Side-chain replacements in a nanobody modelled against an Immunity protein 35 domain-containing protein

The target was the Immunity protein 35 domain-containing protein from Acinetobacter gyllenbergii; the sequence shown may be one domain of it. Everything described here, structures and outcomes alike, was computed, and no binding was measured in the laboratory.

Target sequence: MKNISLDTAKEIIETKLTKISKESGEKCVIASIHELKDDRWIFGYNTEAFIKYNKISHCLAGNIPFFVSKTGELRHLTNDEYNSFLKKEN

Starting nanobody sequence: QVQLVESGGGLVQAEGSLRLSCLVSGDAFLAFNQGWYRQAPGKQREFVARILFFINIKYADSVRGRFTISKDNSKKTLYLQMGSLQPEDTAVYYCRLKGKDVYWGQGTQVTVSS

Here is the predicted structure of the unmutated complex.
Amino acid sequence: MKNISLDTAKEIIETKLTKISKESGEKCVIASIHELKDDRWIFGYNTEAFIKYNKISHCLAGNIPFFVSKTGELRHLTNDEYNSFLKKEN
Amino acid sequence: QVQLVESGGGLVQAEGSLRLSCLVSGDAFLAFNQGWYRQAPGKQREFVARILFFINIKYADSVRGRFTISKDNSKKTLYLQMGSLQPEDTAVYYCRLKGKDVYWGQGTQVTVSS
């Protein structure tokens, strides 16, 4: 089975963010991309108002990043995965 | 091309304050890890502070409570507000962005006199 491209991974995340935007009533965008080896990704997201226009009051907190596997599986990082990453990443 | 331009360094008396700025070119401001490192004469470059995924902040123990990292997303600028400065804070301070690649600024000198 072949690995998906970054463009495909972005498409998967953008579809998910469209749903999140409707549920929250505020447009959410990809904020950051961390490329892991073997065509895997961690995507951070937040509101467009915060990311593009620096509207601090619109900043989401507790929004765990998404993981996209090399075959296109989408999930949040687990709390353990996220906390381990935060502790190790300088 | 990614460019990081630090400014705001200088000479300051102990217990003084400085604010460092790092202007980031283009889409590099979307790097998942944005932060500050410093290097004192004869020492290795050491971690100071970083913002992860735009919201998660970590400080080195030596600066916690005295330094504040922040961003202005609309200006594509990363800041380091340094308070209660001591002579041991004397170093060249570097902005670092980590995304696909790791990028460093040219550095800005901070000198704290006793």
């Amino acid at each position: 089975m072949k690995n998906i491209s970054l463009d495909t991974a972005k498409e998967i995340i953008e579809t998910k963010l469209t749903k999140i935007s409707k549920e929250s009533g505020e447009k959410c965008v990809i904020a950051s991309i961390h490329e892991l080896k073997d065509d895997r990704w961690i995507f951070g997201y937040n509101t467009e108002a915060f990311i593009k226009y620096n509207k601090i009051s619109h900043c989401l907190a507790g929004n765990i990043p998404f993981f996209v596997s090399k075959t296109g599986e989408l999930r949040h990082l687990t709390n353990d995965e996220y906390n381990s990453f935060l502790k190790k990443e300088n | 091309q990614v460019q990081l331009v630090e400014s705001g360094g200088g000479l300051v008396q102990a217990e003084g304050s400085l604010r460092l700025s790092c202007l980031v070119s283009g889409d590099a401001f979307l790097a998942f890890n944005q932060g500050w490192y410093r290097q004192a004469p004869g020492k290795q470059r050491e971690f100071v502070a970083r913002i992860l995924f735009f919201i998660n902040i970590k400080y080195a123990d030596s600066v916690r409570g005295r330094f504040t990292i922040s961003k202005d997303n609309s200006k594509k600028t990363l800041y380091l507000q340094m308070g209660s400065l001591q002579p041991e804070d004397t170093a060249v301070y570097y902005c670092r962005l980590k995304g696909k690649d790791v990028y460093w600024g040219q550095g800005t000198q901070v000198t704290v006199s006793s």

Residues are numbered sequentially along each chain, not by an antibody scheme. In its modelled pose, the starting nanobody lay across two target helices (around F50 to Y53 and Y82 to K88), the strands between A31 and N46, and the chain end at E89 and N90. From CDR1, binder F32 packed on target H34, F85 and E89, while N33 hydrogen-bonded to E89 and to the backbone of N90. CDR2 supplied most of the contact. Its R50 hydrogen-bonded to the backbone of L86 and E89, L52 packed on F85, L86 and E89, and F53 filled a site formed by I42, G44, P65, Y82 and F85. Next to these, F54 met A31 and I51, I55 met F50, N56 hydrogen-bonded to Y82, and K58 hydrogen-bonded to N90 and to the backbone of K87. In CDR3, K98 formed a salt bridge with E89 and R96 hydrogen-bonded to the backbone of N90. Framework residues F47, D72, N73 and S74 added contacts at the edges. This design was the first running best.

Trial 1. R50S, L52W and F54M were introduced together in CDR2 of the starting design, and predicted binding was far weaker, so the running best was unchanged. R50 had hydrogen-bonded to the backbone of target L86 and E89, L52 had packed on F85, L86 and E89, and F54 on A31 and I51. The model gave no trustworthy placement for the replacements. Serine is shorter than arginine and uncharged, which may have cost contacts at position 50, but the three effects cannot be separated.

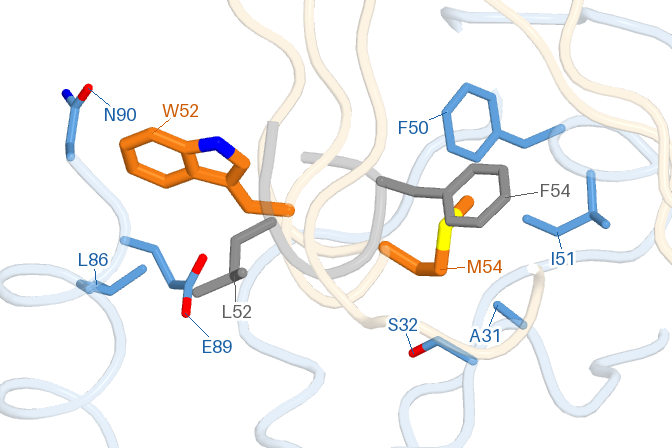
Close-up of F54M and L52W, with the old side chains in gray, the new ones in orange and target residues A31, S32, F50, I51, L86, E89 and N90 in blue. The close-ups each come from a single predicted structure, whose polar contacts are dashed; the text counts only contacts that most of the models share.

Trial 2. F53I, in CDR2, was made alone on the starting design, which stayed the running best because the variant ranked far lower in the predictions. F53 had packed on target I42, G44, P65, Y82 and F85; I53 kept only F85. Binder F32 gained a contact with I33. Isoleucine is smaller than phenylalanine and has no ring, so it probably filled this site poorly.

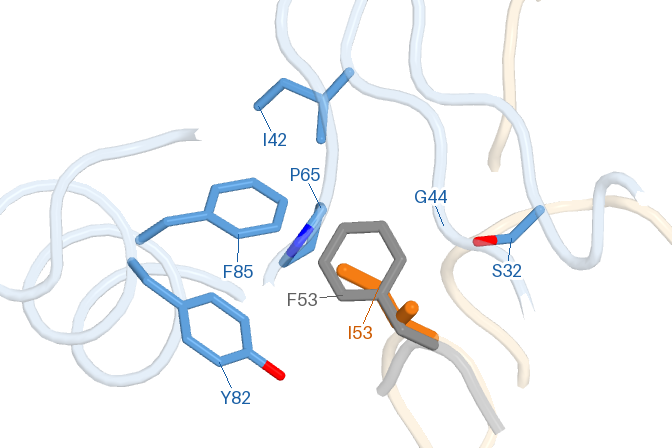
Close-up of F53I with target residues S32, I42, G44, P65, Y82 and F85.

Trial 3. F32L, in CDR1, was tested singly, and the prediction was far weaker binding; the starting design was kept. F32 had packed on target H34, F85 and E89, whereas L32 packed on A31, S32 and I51. Around it, binder L30 gained I51 and K52, F53 exchanged I42 for L86, and S74 lost Y53. Leucine lacks the aromatic ring, which may be why the original contacts were not held.

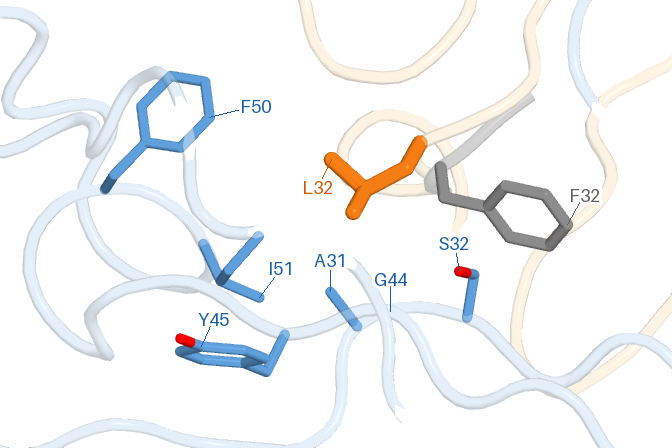
Close-up of F32L, with the old binder laid onto the new pose, and target residues A31, S32, G44, Y45, F50 and I51.

Trial 4. F53M replaced the same CDR2 phenylalanine as in trial 2, and the variant was predicted to rank far lower than the starting design, still the running best. M53 packed on target P65 and F85 but lost I42, G44 and Y82. Methionine is nonpolar but not aromatic, so the ring itself may matter here.

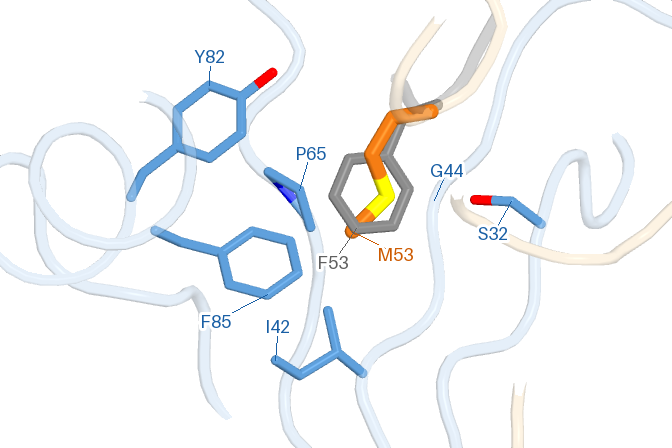
Close-up of F53M with target residues S32, I42, G44, P65, Y82 and F85.

Trial 5. N33Y, L52R and K98R went together into CDR1, CDR2 and CDR3 of the starting design. Predicted binding was far weaker, and none was carried forward. N33 had hydrogen-bonded to target E89 and the backbone of N90, L52 had packed on F85, L86 and E89, and K98 had formed a salt bridge with E89. The new side chains could not be placed reliably. A charged arginine may suit the nonpolar F85 and L86 poorly, though the trial does not show which replacement was responsible.

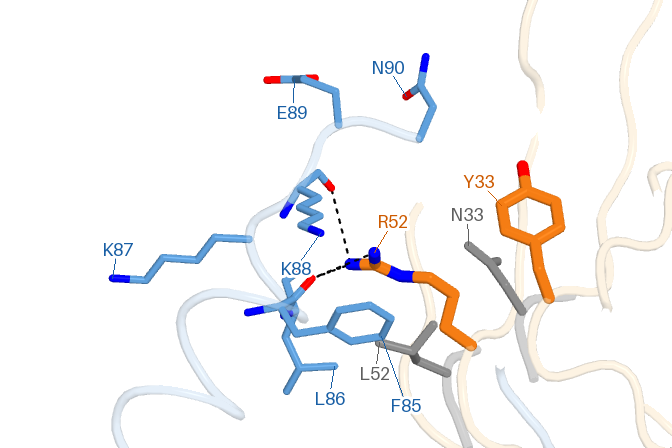
Close-up of L52R and N33Y with target residues F85, L86, K87, K88, E89 and N90.

Trial 6. F32L and F54L were combined on the starting design, and the pair ranked far lower by prediction, leaving the running best as it was. L32 kept target H34 and F85 but lost E89. L54 kept A31 and I51 and added N46 and F50. The extra contacts at position 54 evidently did not rescue the design; the loss of the ring at position 32 may have contributed, as in trial 3.

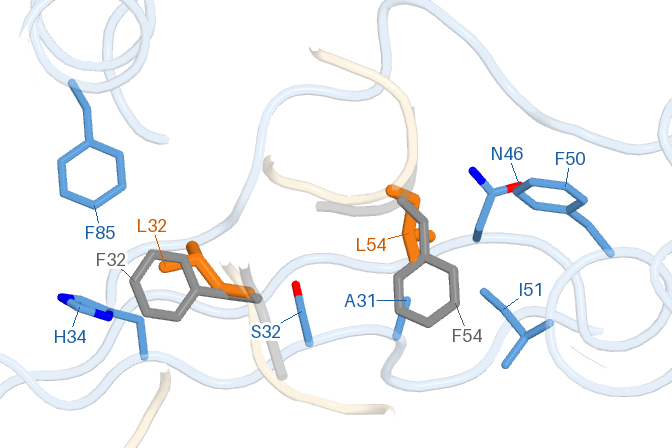
Close-up of F32L and F54L with target residues A31, S32, H34, N46, F50, I51 and F85.

Trial 7. N33D, I55G and N56G were made together, and the design's predicted binding was far weaker than that of the starting design, which was retained. N33 had hydrogen-bonded to target E89 and the backbone of N90, I55 had packed on F50, and N56 had hydrogen-bonded to Y82 and packed on L86. No dependable pose emerged for the new residues. Glycine has no side chain with which to replace the contacts at positions 55 and 56, a likely but unisolated cost.

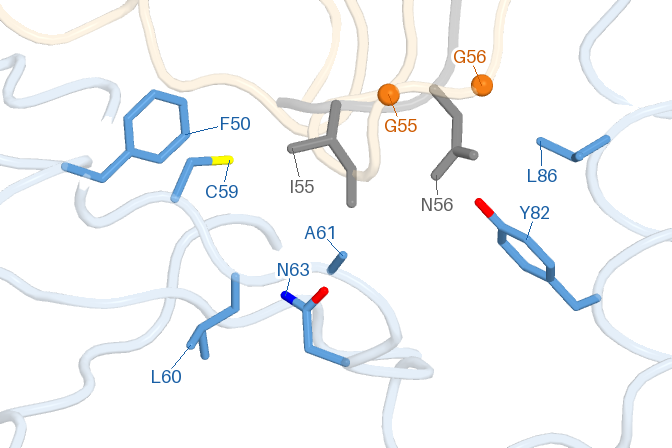
Close-up of I55G and N56G with target residues F50, C59, L60, A61, N63, Y82 and L86.

Trial 8. I55P and K98E were paired on the starting design, and the prediction placed the variant far lower; the running best did not change. Neither P55 nor E98 held a lasting contact with the target, so I55's packing on F50 and K98's salt bridge with E89 were both gone. Binder F32 also lost F85 and E89, and N33 its hydrogen bond to E89. E98 would be expected to repel the like-charged E89, but the proline's share is unknown.

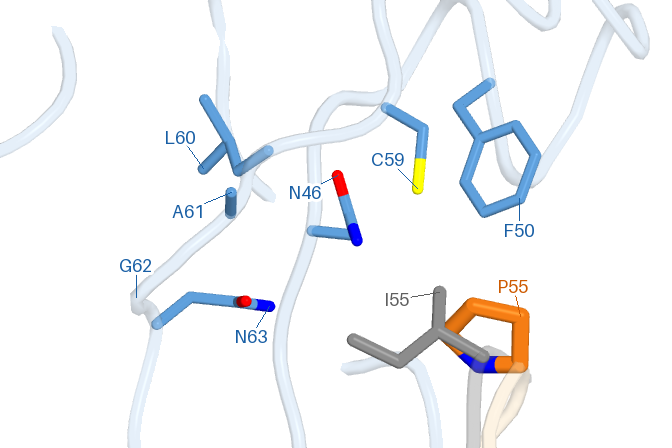
Close-up of I55P with target residues N46, F50, C59, L60, A61, G62 and N63.

Trial 9. A28G, in CDR1, and L52I, in CDR2, were made together on the starting design. Predicted binding was stronger, and both replacements were carried forward in a new running best. Position 28 had no steady target contact before or after. I52 packed on the same target residues as L52 had: F85, L86 and E89. Binder F53 gained S32. These small differences do not explain the result, nor do they show which replacement mattered.

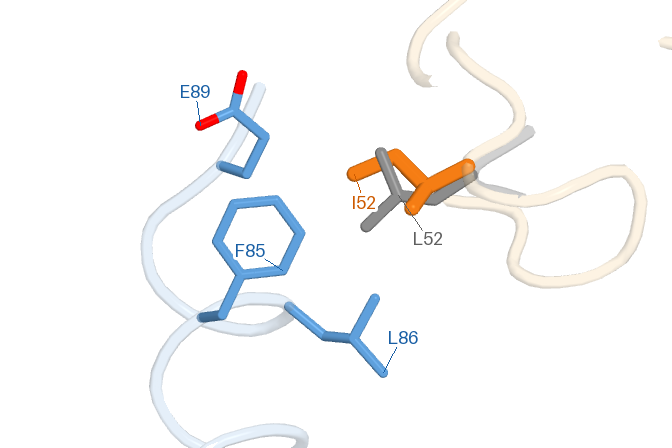
Close-up of L52I with target residues F85, L86 and E89.

Trial 10. K98Y, in CDR3, was made alone on the design from trial 9, and the variant ranked far lower in the predictions, so that design was kept. Y98 packed on target H34 and N90, but the salt bridge with E89 was lost. Elsewhere, L30 gained packing on I33, F32 a backbone-to-backbone hydrogen bond with I33, and N56 a hydrogen bond to Y82. F32 and I52 both lost F85, and N33 lost its hydrogen bond to the backbone of N90. Removing the positive charge opposite E89 is a plausible cause.

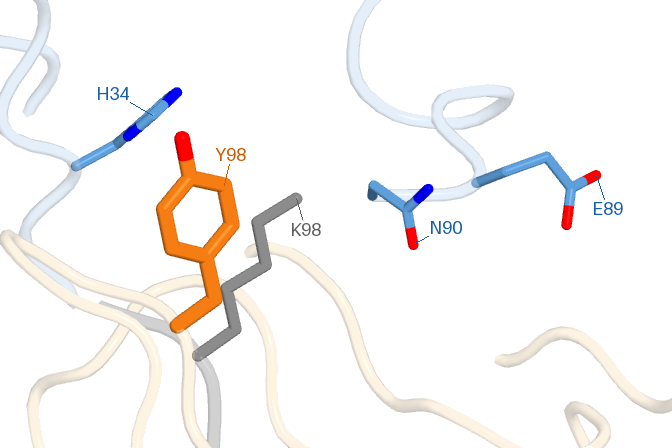
Close-up of K98Y with target residues H34, E89 and N90.

Trial 11. L30Q and F32Q were placed together in CDR1 of the trial 9 design, with far weaker binding predicted and no change to the running best. L30 had shared a backbone-to-backbone hydrogen bond with target I33; Q30 only skimmed A31, S32 and I33. F32 had packed on I33, H34, F85 and E89, while Q32 packed on and hydrogen-bonded to H34 alone. Binder I55 gained A61 and N56 a hydrogen bond to Y82, but F53 and F54 lost S32. Polar glutamine is probably a poor partner for I33 and F85, although the two replacements were not separated.

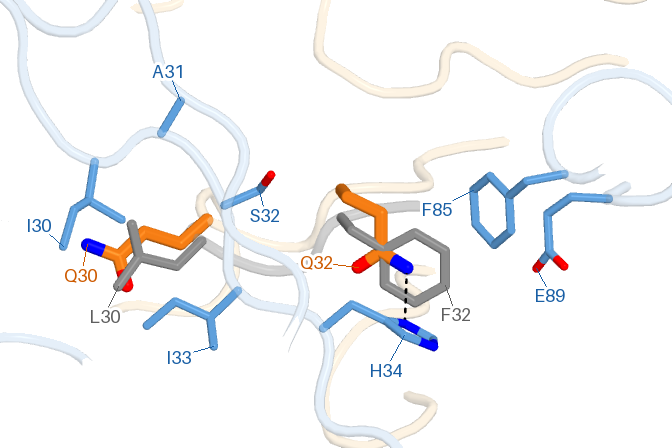
Close-up of F32Q and L30Q with target residues I30, A31, S32, I33, H34, F85 and E89.

Trial 12. L30F, in CDR1, was made alone on the trial 9 design; the variant was predicted to rank higher and became the running best, with F30 carried forward. The backbone-to-backbone hydrogen bond between L30 and target I33 was no longer seen, and F30 made only slight contact with A31, S32 and I33. Binder F54 lost S32, and K100 lost E35. The listed contacts therefore do not account for the gain.

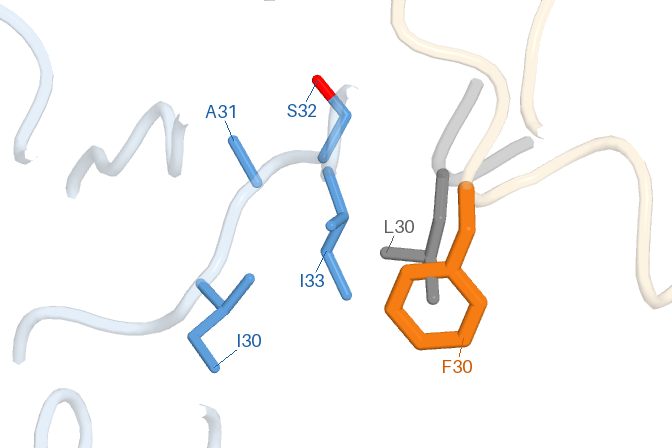
Close-up of L30F with target residues I30, A31, S32 and I33.

Trial 13. R50Q, N56S and K100R were added together to the trial 12 design, and predicted binding was far weaker, so that design stayed in place. R50 had hydrogen-bonded to the backbone of target L86 and E89 and packed on N90, N56 had packed on L86, and K100 had lightly touched E35. The model was unsure where the new side chains went. Glutamine lacks arginine's charge, one possible cost among three replacements.

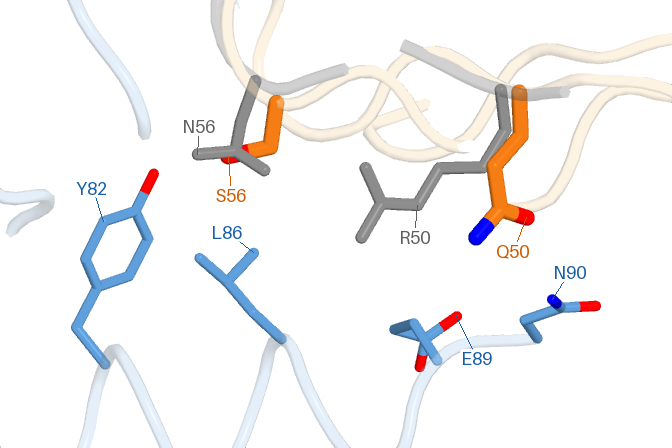
Close-up of R50Q and N56S with target residues Y82, L86, E89 and N90.

Trial 14. F30D and N33P were made together in CDR1 of the trial 12 design, and the pair ranked far lower in the predictions; neither was kept. F30 had made light contact with target A31, S32 and I33, and N33 had hydrogen-bonded to E89 and the backbone of N90. Neither new residue had a reliable pose. Proline's side chain cannot form the hydrogen bonds asparagine made, but aspartate's effect remains mixed in.

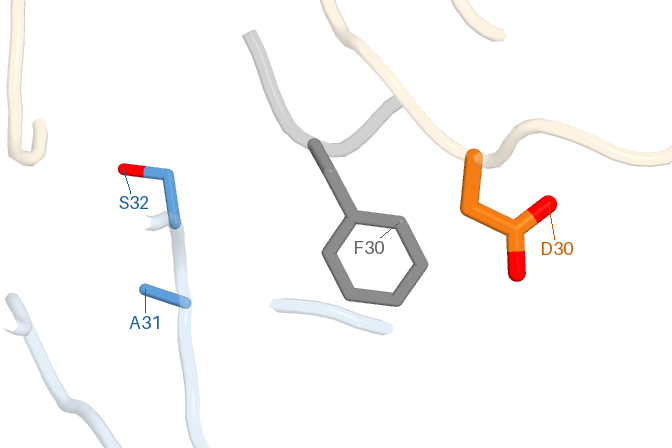
Close-up of F30D, with the variant laid onto the earlier design's pose, and target residues A31 and S32.

Trial 15. R50E, F53Y and I55L were combined in CDR2 of the trial 12 design. The prediction was far weaker binding, and the running best stood. R50 had held the backbone of target L86 and E89, F53 had packed on S32, I42, G44, P65 and Y82, and I55 on F50. The replacements had no well-defined positions. E50 would bring a negative charge near E89, a likely penalty, but F53Y and I55L cannot be judged separately.

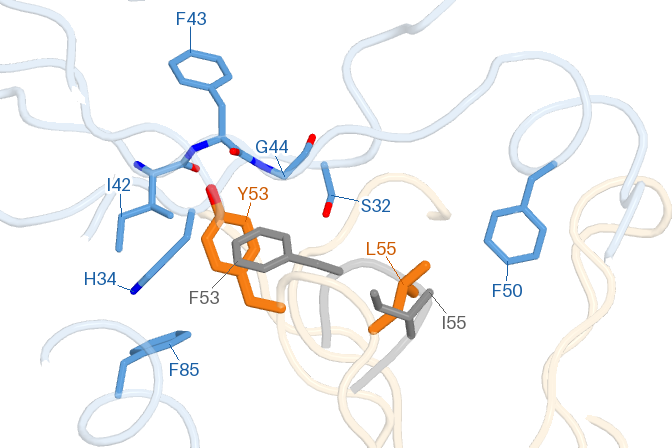
Close-up of F53Y and I55L, with the variant laid onto the earlier design's pose, and target residues S32, H34, I42, F43, G44, F50 and F85.

Trial 16. I52L and K98E were introduced together on the trial 12 design, which remained the running best as the variant was predicted to rank far lower. I52 had packed on target F85, L86 and E89, and K98 had formed its salt bridge with E89. The modelled positions of L52 and E98 were too uncertain to interpret. Repulsion between E98 and E89 is a reasonable suspicion, not an isolated effect.

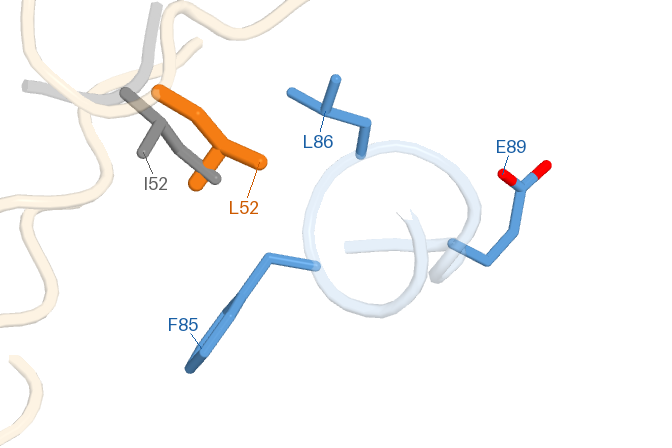
Close-up of I52L with target residues F85, L86 and E89.

Trial 17. F30Y, F32Y and I52V were made together on the trial 12 design. Predicted binding was stronger, and all three were carried forward in the new running best. Y30 packed on target I51 in place of F30's light contacts. Y32 kept I33, H34, F85 and E89 and added a hydrogen bond to E89. V52 kept L86 but lost F85 and E89. The new polar contact may have helped, but this trial alone cannot assign credit.

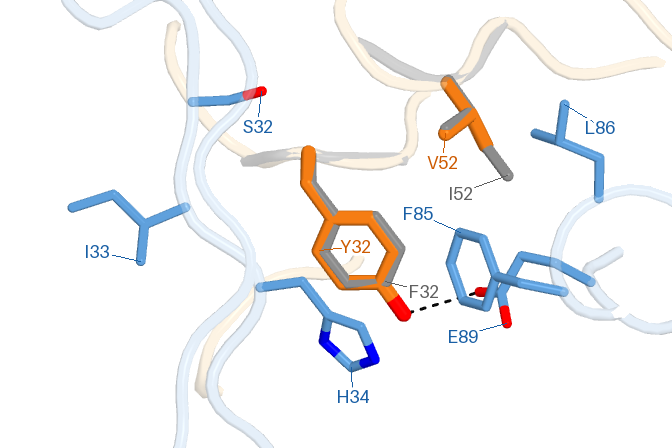
Close-up of F32Y and I52V with target residues S32, I33, H34, F85, L86 and E89.

Trial 18. Y32F, in CDR1, was made alone on the trial 17 design, and the variant ranked lower in the predictions, by a plain rather than a large margin; Y32 was kept. F32 packed on the same target residues as Y32, namely I33, H34, F85 and E89, but the hydrogen bond to E89 was gone. Phenylalanine lacks tyrosine's hydroxyl, which probably explains the difference.

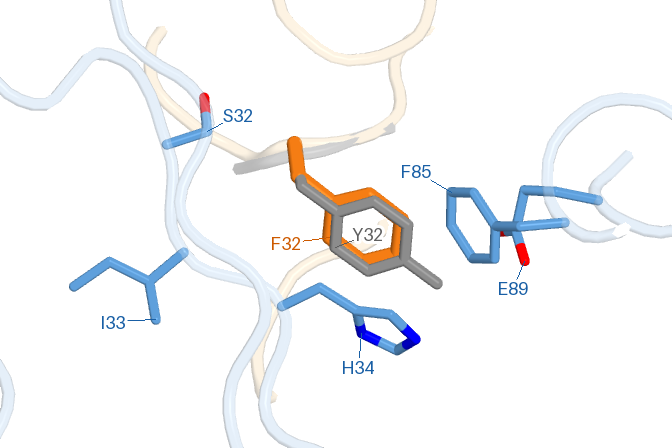
Close-up of Y32F with target residues S32, I33, H34, F85 and E89.

The overall best was the design from trial 17, which differed from the start by A28G, L30Y, F32Y and L52V and was predicted to rank far higher. Its modelled interface was confident.

Final nanobody sequence: QVQLVESGGGLVQAEGSLRLSCLVSGDGFYAYNQGWYRQAPGKQREFVARIVFFINIKYADSVRGRFTISKDNSKKTLYLQMGSLQPEDTAVYYCRLKGKDVYWGQGTQVTVSS

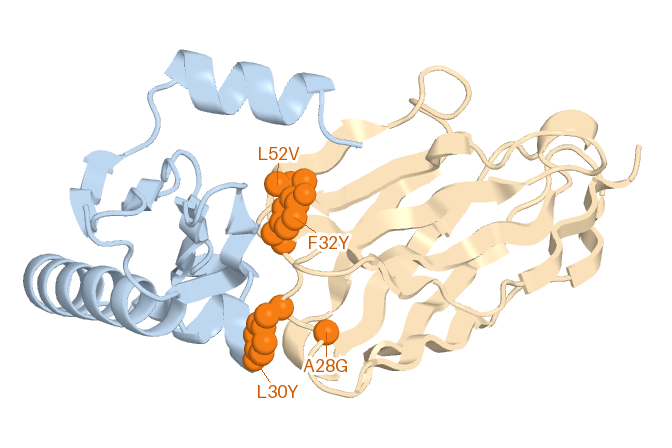
The whole final complex, with the target in pale blue, the binder in pale orange and the side chains that differ from the start as orange spheres.

What this target wants from a binder, as far as the predictions go, is clearest at three positions. Position 32 favored an aromatic residue against I33, H34, F85 and E89, with tyrosine ahead of phenylalanine; leucine alone was far worse. Position 53 favored phenylalanine in the site around I42, G44, P65 and Y82, since isoleucine and methionine each failed alone; tyrosine was tried only in company. Position 98 favored lysine opposite E89. Tyrosine alone was far worse there, while glutamate and arginine appeared only in mixed trials.

Other preferences are less certain. At position 30, phenylalanine improved on leucine, and tyrosine arrived in a stronger combination. At position 52, isoleucine and valine both came with gains, but never alone, so a modest aliphatic side chain is a reasonable choice, not a proven need. R50 and N33, which hydrogen-bond around L86, E89 and N90, are best left alone: every design that changed them fell far, though always with other replacements. The same caution covers F54, I55 and N56.

The predictions favor avoiding the loss of the ring at 32 or 53 and the loss of positive charge at 98. Adding negative charge near E89 also looks unwise, though no trial isolated it. F47, K58, D72, N73, S74 and R96 were never varied, so their contacts are only a reason to keep them.